Minibinder design against a Bacteroidales sigma-24 subunit

The chemical problem at this site is that greasy and charged side chains lie close together across several helices and loops. A binder has to cover the nonpolar surface while leaving the polar groups with partners or access to water. The target is an ECF-subfamily RNA polymerase sigma-24 subunit from Bacteroidales, possibly one domain of it.

Target sequence: MQDTERSELYLISHGNEMAFDGFMERYSAKIFYHIFGILGDYELSEELSSDVFLEVWQHRKELPKIGNILGWINTIAFNKAVSALRKKRKKQNISLEEVPDFYFPELKSPIDGIISEEECRKLNKAIDALPPRCKHIFFLAKIEEMSYDEISQLLQISKATVNYHISFALSVLREKLRKAM

Starting binder: NVEELKEELKELKKELKELKKEFEEEYRKTKDREDRRKLLINFYRKRYFFLLALILLELKIAIEKEQ

Predicted structure:
């Protein structure tokens, strides 16, 4: 699997468009869903998904050097989605705390009894309100399930710095949950 | 009550693992481009709910331990 992925990246880095089409097919839906989960806007999410892959193509010569391709793509996708969300909310003069429940338009939680839609919405808003660097690292660790080592290498920061941001994020989230109790 | 929360956490992790297995099986069998896209959107939406629930349970456990 990794040998096949390495071969694909090598071909892409040399301008092989057929290899790039295969790469896009493999990752496009995951990237779309990632962006859609942040934006809740289908058409804008398709546009930004295309922008993500355009950026991948533009940096194609560096692809063989990237150790965690999925993490790298997710970082690009995350940055574009957050930037687009902020631009959209600025035009509408809506704060992040006032965003409707755009993540999951279906109203029923698939795990009733453990977390309600209201708890999901509150937690999601709390995560979204974290400082940008902290939010990004927390997302990579908890939503993308990346190890601290992988995050450290991806972002070129120490594991101690990764741990600091995640600990800070958890402390902020705990305090918000305690007050709501 | 920490033990009850830990038990819920274990069950939720098991359900998430089963969700991933079911998705992977169905995605492998599906060839239509639009159907594959719908499967991915649905899977990642459900997965996000599960991950938020895991975070919430871990936070509740941490709060209970602070007593």
């Amino acid at each position: 699997m990794q040998d096949t992925e390495r071969s694909e990246l090598y071909l892409i880095s040399h301008g092989n468009e057929m290899a790039f089409d295969g790469f896009m097919e493999r990752y496009s839906a995951k990237i779309f869903y990632h962006i859609f989960g942040i934006l809740g806007d289908y058409e804008l999410s398709e546009e930004l998904s295309s922008d993500v892959f355009l950026e991948v193509w533009q940096h194609r010569k560096e692809l063989p050097k990237i150790g965690n391709i999925l993490g790298w793509i997710n970082t690009i996708a995350f940055n574009k989605a957050v930037s687009a969300l902020r631009k959209k909310r600025k035009k509408q003069n809506i704060s992040l705390e006032e965003v409707p429940d755009f993540y999951f338009p279906e109203l029923k939680s698939p795990i009733d009894g453990i977390i309600s839609e209201e708890e999901c919405r509150k937690l999601n808003k709390a995560i979204d309100a974290l400082p940008p660097r902290c939010k990004h690292i927390f997302f990579l660790a908890k939503i993308e399930e990346m190890s601290y080592d992988e995050i450290s290498q991806l972002l070129q920061i120490s594991k101690a710095t990764v741990n600091y941001h995640i600990s800070f994020a958890l402390s902020v989230l705990r305090e918000k949950l305690r007050k709501a109790m | 009550n920490v033990e009850e929360l830990k038990e819920e956490l274990k069950e939720l992790k098991k359900e998430l693992k089963e969700l991933k297995k079911e998705f992977e099986e169905e995605y492998r069998k599906t060839k239509d481009r639009e159907d594959r896209r719908k499967l991915l959107i649905n899977f990642y939406r459900k997965r996000y709910f599960f991950l938020l629930a895991l975070i919430l349970l871990e936070l509740k456990i941490a709060i209970e331990k602070e007593q």

The 67-residue binder has two helices, and the second makes most of the contacts. Each trial changes the best binder so far, called the working design. All structures and outcomes here come from computational prediction, and none is measured.

1. Lysine 60 to aspartate is a predicted loss for binding. This second-helix lysine forms a salt bridge with target Glu119, whereas aspartate finds no lasting partner. A shorter, negative side chain probably suits that acidic neighbor poorly, and the starting binder is kept.

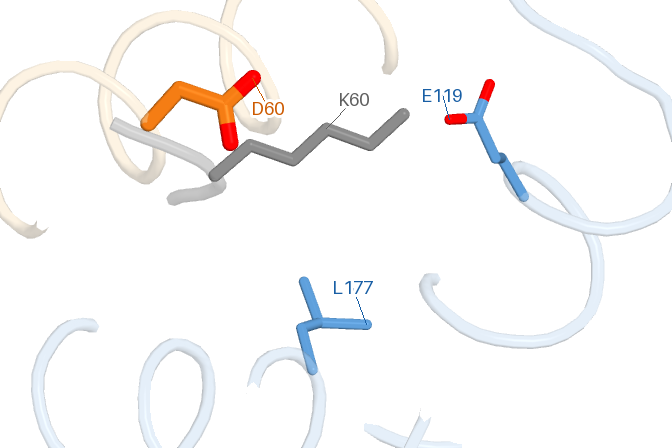
Lysine 60 to aspartate near target Glu119 and Leu177, with the old side chain gray, the new one orange and the target residues blue. In every panel, a dashed line is a polar contact in that particular model; the description keeps to bonds found in a majority of the models.

2. Glutamate 15 to alanine places above the working design in predicted binding. The first-helix glutamate only grazes target Ile111, and alanine makes no stable contact. Elsewhere, binder Phe23, Glu24 and Tyr27 settle against target Ser28 to Lys30. Removing a charge beside a nonpolar residue may help, as may alanine's preference for helices. The change is carried forward.

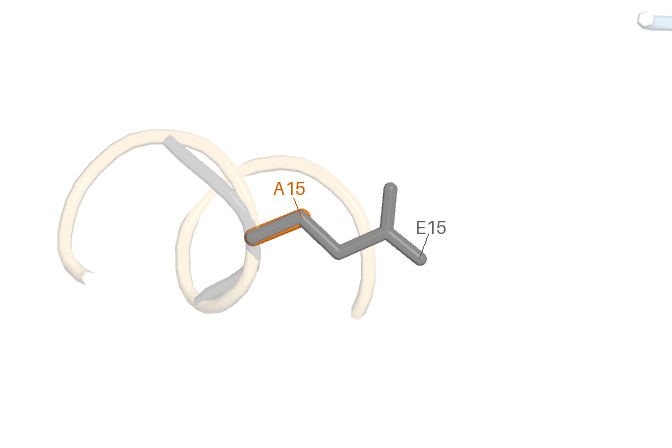
Glutamate 15 to alanine, with the old binder overlaid on the new pose and no target residue near enough to draw.

3. For leucine 40 to phenylalanine, leucine 59 to tyrosine and glutamate 66 to isoleucine together, the computed outcome is a loss. Binder Phe40 reaches more of the target's aromatic rings, and Tyr59 trades target Leu173 for Leu177. Near the binder's end, Ile66 gives up the salt bridges to target Arg174 and Arg178, a plausible cost that this trial cannot isolate.

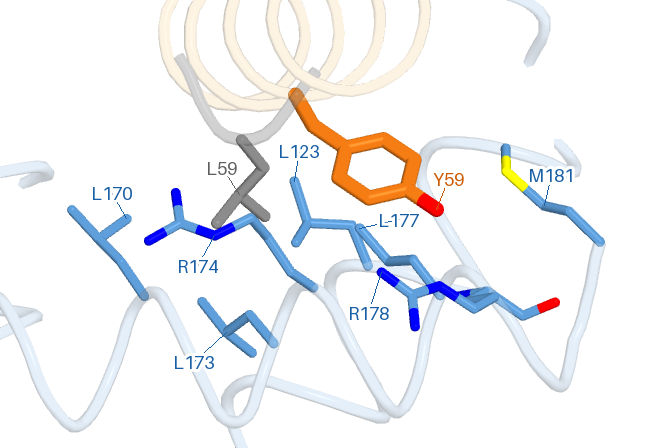
Leucine 59 to tyrosine among target Leu173, Arg174 and Leu177.

4. The model estimates that lysine 38 to serine, lysine 46 to glutamine, tyrosine 48 to methionine and lysine 65 to glutamate jointly diminish binding. Neither the lysines nor their replacements hold on to the target. Binder Tyr48 hydrogen-bonds to target Asn124 and lies against Phe139 and Ile143, while methionine keeps only Ile143. The missing ring and hydroxyl are the likeliest cause.

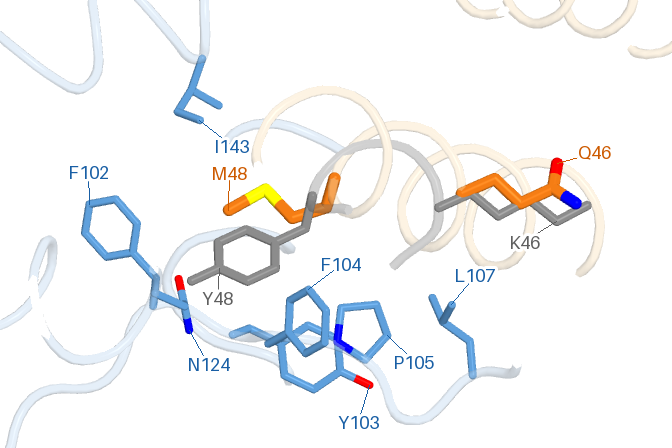
Tyrosine 48 to methionine and lysine 46 to glutamine near target Pro105, Asn124 and Ile143.

5. Leucine 40 to alanine, tyrosine 48 to glutamine and leucine 52 to histidine amount to a large predicted loss. The binder shifts, though its Ala40 still touches target Phe32 and Tyr42. Binder Gln48 leaves the tyrosine's site, and His52 hydrogen-bonds to target Asn124 but loses Cys120. Making both central positions more polar probably weakens the packing.

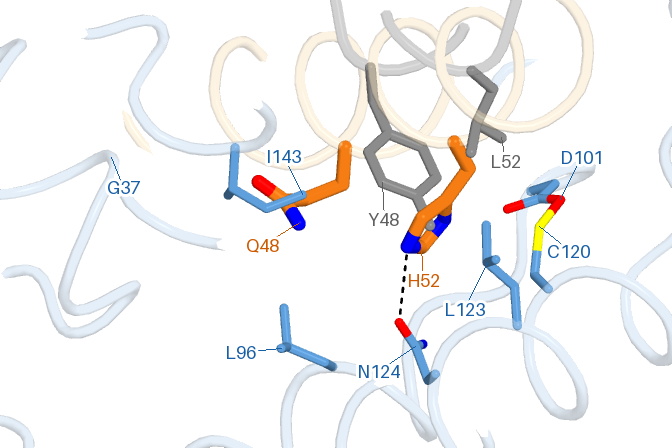
Leucine 52 to histidine and tyrosine 48 to glutamine with target Gly37, Cys120, Leu123 and Asn124.

6. Phenylalanine 43 to tyrosine, arginine 47 to lysine, tyrosine 48 to phenylalanine and alanine 53 to methionine place far below the working design in modelled binding. Binder Tyr43 loses target Tyr33, and Lys47 loses arginine's bonds to target Glu145 and the Ile143 backbone. Lacking a hydroxyl, binder Phe48 leaves target Asn124 for Tyr103. New packing by binder Met53 around target Ile111 apparently cannot offset these losses.

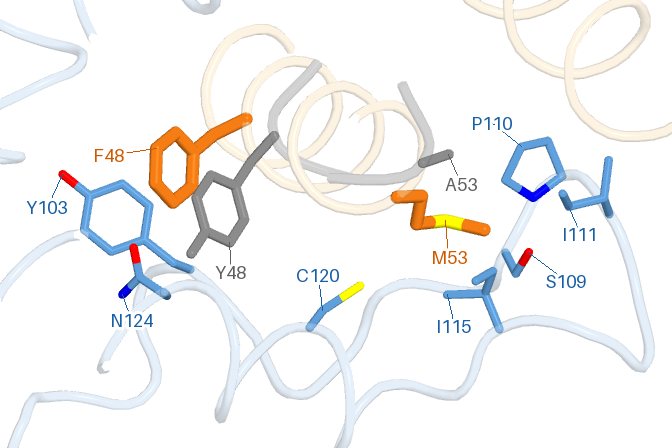
Tyrosine 48 to phenylalanine and alanine 53 to methionine with target Tyr103, Ile111, Ile115 and Asn124.

7. For leucine 52 to histidine alone, the computed outcome is a large loss. Histidine again gains a hydrogen bond to target Asn124 and loses Cys120 as the binder moves. The bond seems a poor exchange for leucine's nonpolar fit, and this change could account for much of trial 5.

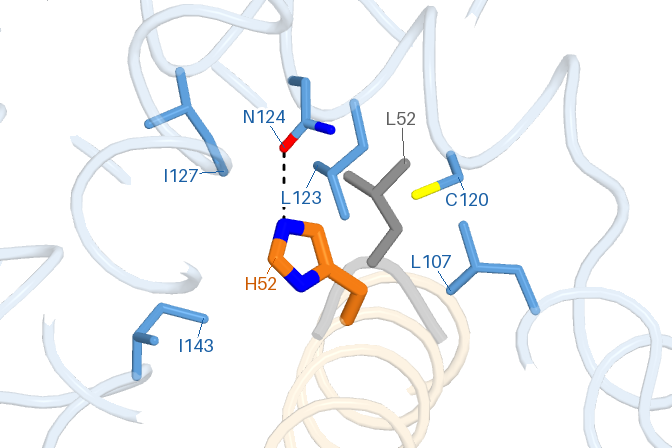
Leucine 52 to histidine beside target Cys120, Leu123 and Asn124.

8. The model estimates that glutamate 11 to isoleucine, arginine 33 to lysine, leucine 40 to alanine and tyrosine 48 to leucine together reduce binding. Binder Ile11 gains target Ile114, but Lys33 loses a salt bridge to target Glu46 and Ala40 only brushes target Ala29. Binder Leu48, like methionine earlier, retains just target Ile143, again suggesting that the tyrosine matters.

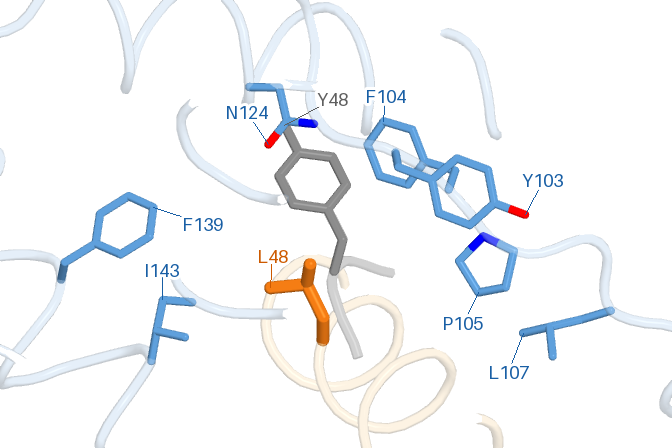
Tyrosine 48 to leucine near target Asn124, Phe139 and Ile143.

9. Tyrosine 27 to isoleucine, leucine 52 to tyrosine, alanine 53 to serine and leucine 56 to tryptophan are, together, a predicted non-event. In a shifted pose, binder Tyr52 keeps leucine's partners, adds target Ile127 and Ile143, and hydrogen-bonds to Asn124. Binder Trp56 spreads onto target Ile115, Leu123 and Met181, and Ser53 also meets Ile115. Binder Ile27 loses target Ser28 and Ala29. Gains and losses may cancel, and the working design stays.

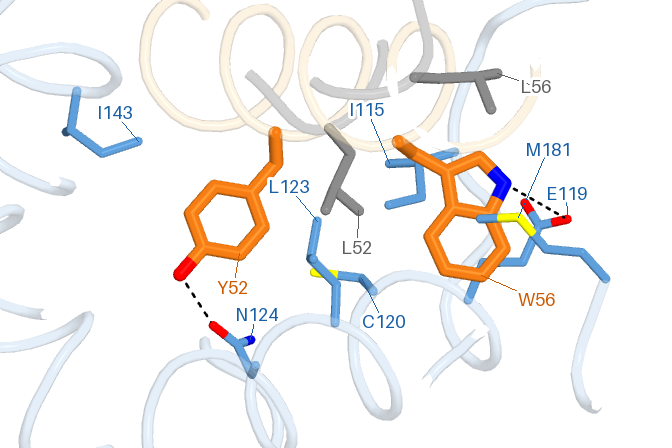
Leucine 52 to tyrosine and leucine 56 to tryptophan among target Ile115, Leu123, Asn124 and Met181.

10. Tyrosine 27 to valine, leucine 52 to tyrosine and lysine 60 to arginine place below the working design in predicted binding. Binder Val27 comes off the target, while Arg60 preserves the bridge to target Glu119. The pose shifts, and binder Tyr52 still bonds to target Asn124 but now misses Cys120. The contacts do not settle which change is responsible.

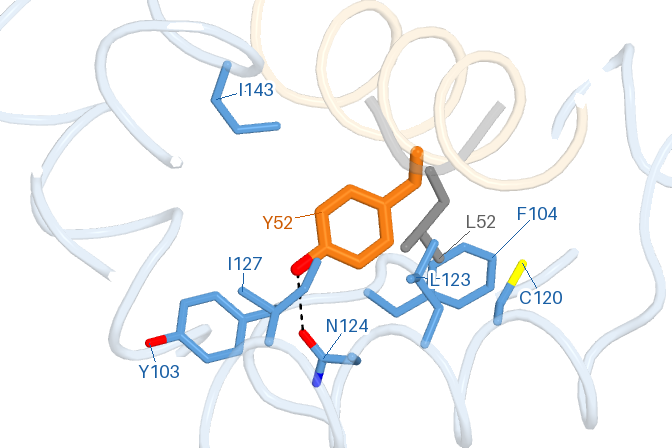
Leucine 52 to tyrosine near target Cys120, Leu123, Asn124 and Ile127.

11. For glutamate 24 to aspartate, alanine 53 to glutamate and leucine 59 to phenylalanine, the computed outcome is a loss. Binder Asp24 loses target Lys30, Glu53 hydrogen-bonds to target Ser109, and Phe59 adds target Leu170 and Leu177. However, the binder moves and its Lys20 parts from target Glu145. The new charge against target Ile115 or the bulkier ring may disturb the fit.

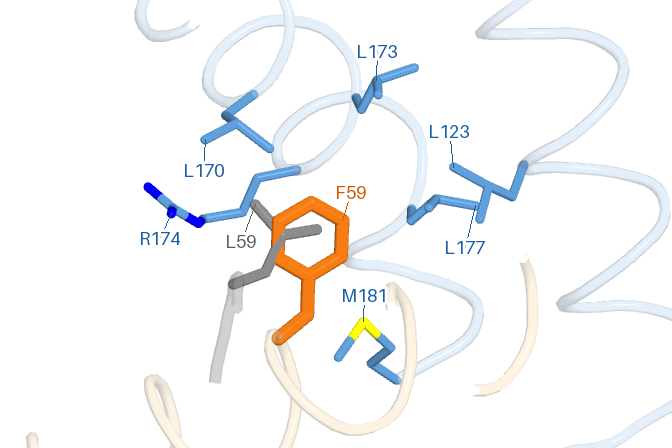
Leucine 59 to phenylalanine among target Leu170, Leu173, Arg174 and Leu177.

12. The model estimates that glutamate 22 to aspartate, tyrosine 44 to glutamate, arginine 45 to lysine and leucine 51 to methionine jointly boost binding. Binder Glu44 exchanges tyrosine's ring packing and hydrogen bond to target Glu144 for a salt bridge with target Lys30, while binder Arg47 pairs with Glu144. Binder Lys45 rests on target Tyr33 and Phe102, where arginine had no firm hold. Binder Met51 extends from target Ile143 to Glu145, and position 22 stays off the interface. Better charge pairing is a plausible reason, although no change is isolated. All four are carried forward.

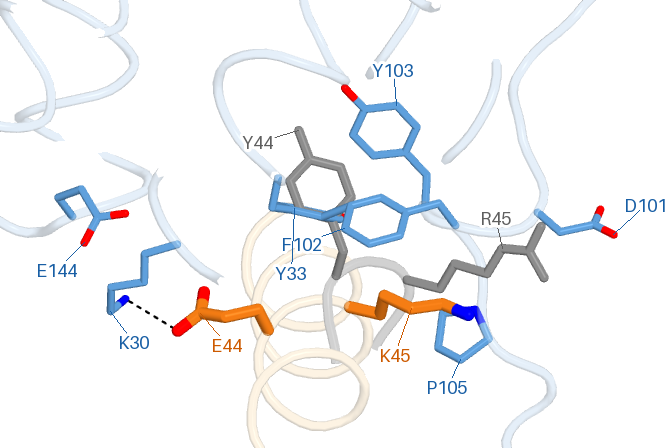
Tyrosine 44 to glutamate and arginine 45 to lysine near target Lys30, Tyr33, Phe102 and Glu144.

13. Leucine 52 to histidine, on this new background, is a predicted loss. Histidine keeps leucine's contacts with target Phe104, Leu123 and Asn124 and adds a hydrogen bond to Asn124. Since the neighbors are unchanged, the cost may lie in burying a polar ring.

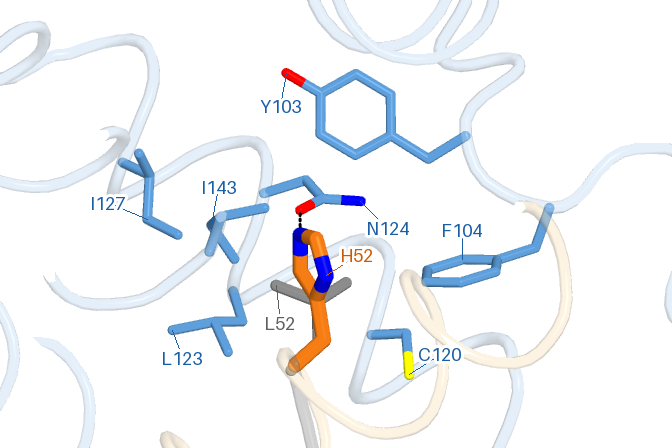
Leucine 52 to histidine beside target Phe104, Leu123 and Asn124.

14. Alanine 15 to lysine, leucine 52 to alanine and leucine 56 to histidine place below the working design in modelled binding. Binder Lys15 loses the contact that alanine now makes with target Ile111, and His56 swaps target Glu119 for Ile115 while keeping Leu177. Binder Ala52 hardly reaches target Leu123 and probably leaves space unfilled.

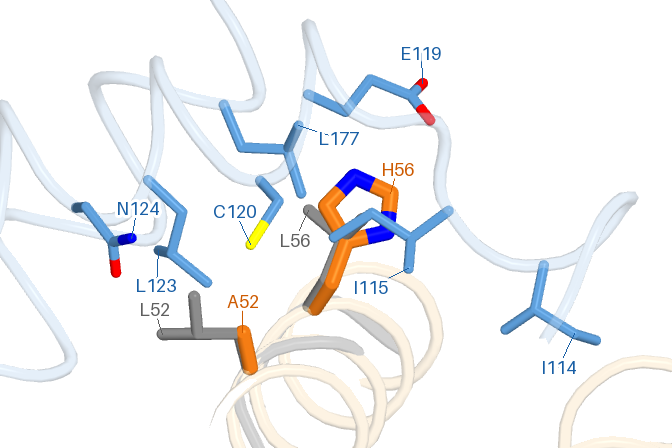
Leucine 56 to histidine and leucine 52 to alanine near target Ile115, Leu123 and Leu177.

15. For arginine 33 to lysine, leucine 40 to alanine and lysine 45 to proline, the computed outcome is a gain. Binder positions 33 and 40 only skim the target before and after. Binder Pro45 keeps target Tyr33 and trades Phe102 for Pro105, and the backbone of binder Ile41 gains a hydrogen bond to Tyr33. Proline usually strains a helix, but its compact ring may suit these neighbors, though it is not tested alone. All three changes are carried forward.

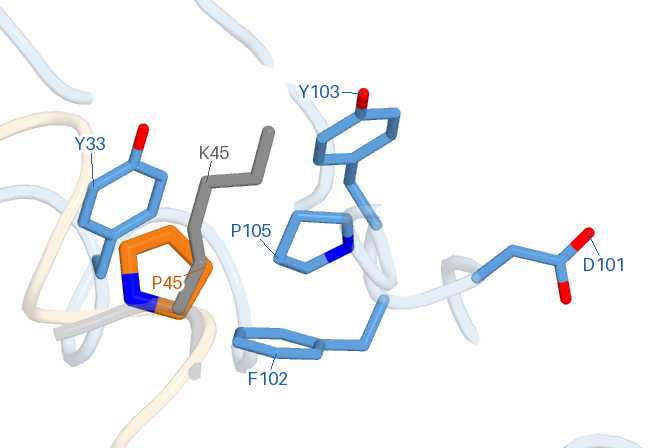
Lysine 45 to proline near target Tyr33, Phe102 and Pro105.

16. The model estimates that tyrosine 48 to leucine, leucine 52 to arginine, isoleucine 55 to arginine and glutamate 58 to aspartate together diminish binding greatly. The variant cannot be placed reliably, so its contacts are unknown. Binder Glu58 only grazed target Lys142, but Leu52 and Ile55 covered target Leu123, with Ile55 also against Phe138 and Lys142. Arginines would probably be costly to bury there, on top of losing the tyrosine.

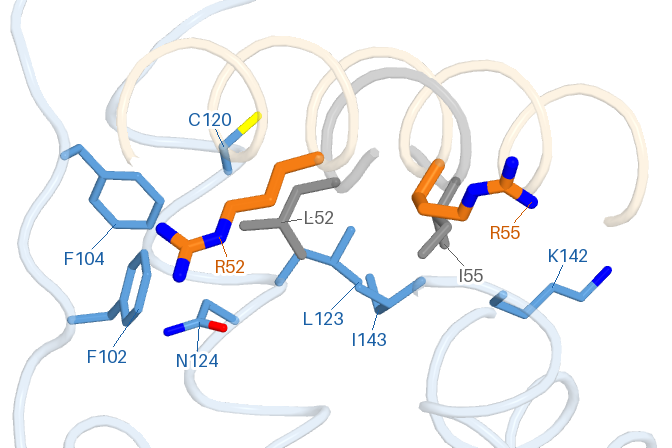
Leucine 52 to arginine and isoleucine 55 to arginine, overlaid on the earlier pose near target Leu123, Asn124 and Lys142.

17. Phenylalanine 50 to methionine is a predicted non-event for binding. Methionine keeps target Ile111 but loses Leu107, suggesting that this loop accepts either nonpolar side chain. The working design stays.

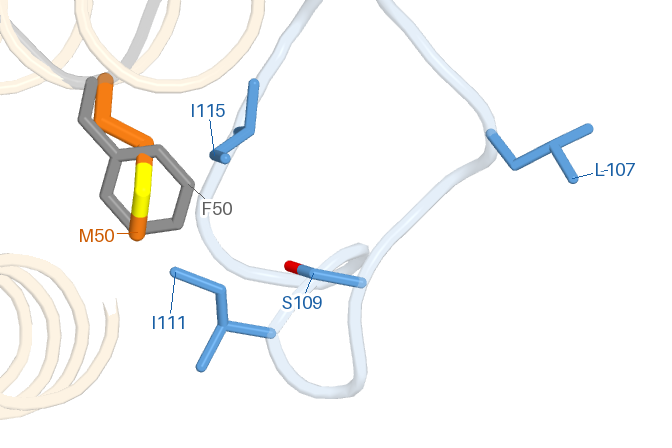
Phenylalanine 50 to methionine near target Leu107 and Ile111.

The best design overall comes from trial 15 and includes the changes from trials 2 and 12. Its predicted binding is far better than the starting binder's, and its interface is modelled with confidence.

Final binder: NVEELKEELKELKKALKELKKDFEEEYRKTKDKEDRRKLAINFEPKRYFFMLALILLELKIAIEKEQ

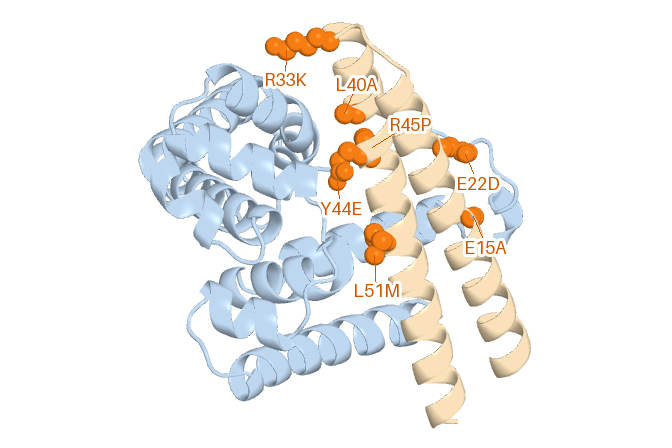
The final complex, with the target pale blue, the binder pale orange and side chains that differ from the start as orange spheres.

The predictions favor a largely nonpolar face on the binder's second helix. At its center, binder position 52 suits leucine against target Phe104, Cys120 and Leu123. Position 48 suits tyrosine, which packs against target Ile143 and hydrogen-bonds to Asn124; every replacement fares worse, though always alongside other changes. Binder Phe49, Met51, Ile55, Leu56, Leu59 and Ile63 extend this face, and position 50 accepts phenylalanine or methionine. The favored combination also has a small Ala15 in the first helix and Pro45 against target Tyr33.

Around that face, the predictions favor opposite charges: binder Lys60 with target Glu119, binder Glu44 with target Lys30, binder Arg47 with target Glu144, binder Lys20 with target Glu145, and binder Glu66 with target Arg174 and Arg178. They argue most directly against aspartate at binder position 60 and histidine at 52, and less directly against alanine at 52 or arginines at 52 and 55. Larger rings at 52, 56 and 59 reach more of the target but bring no predicted gain in the combinations tried.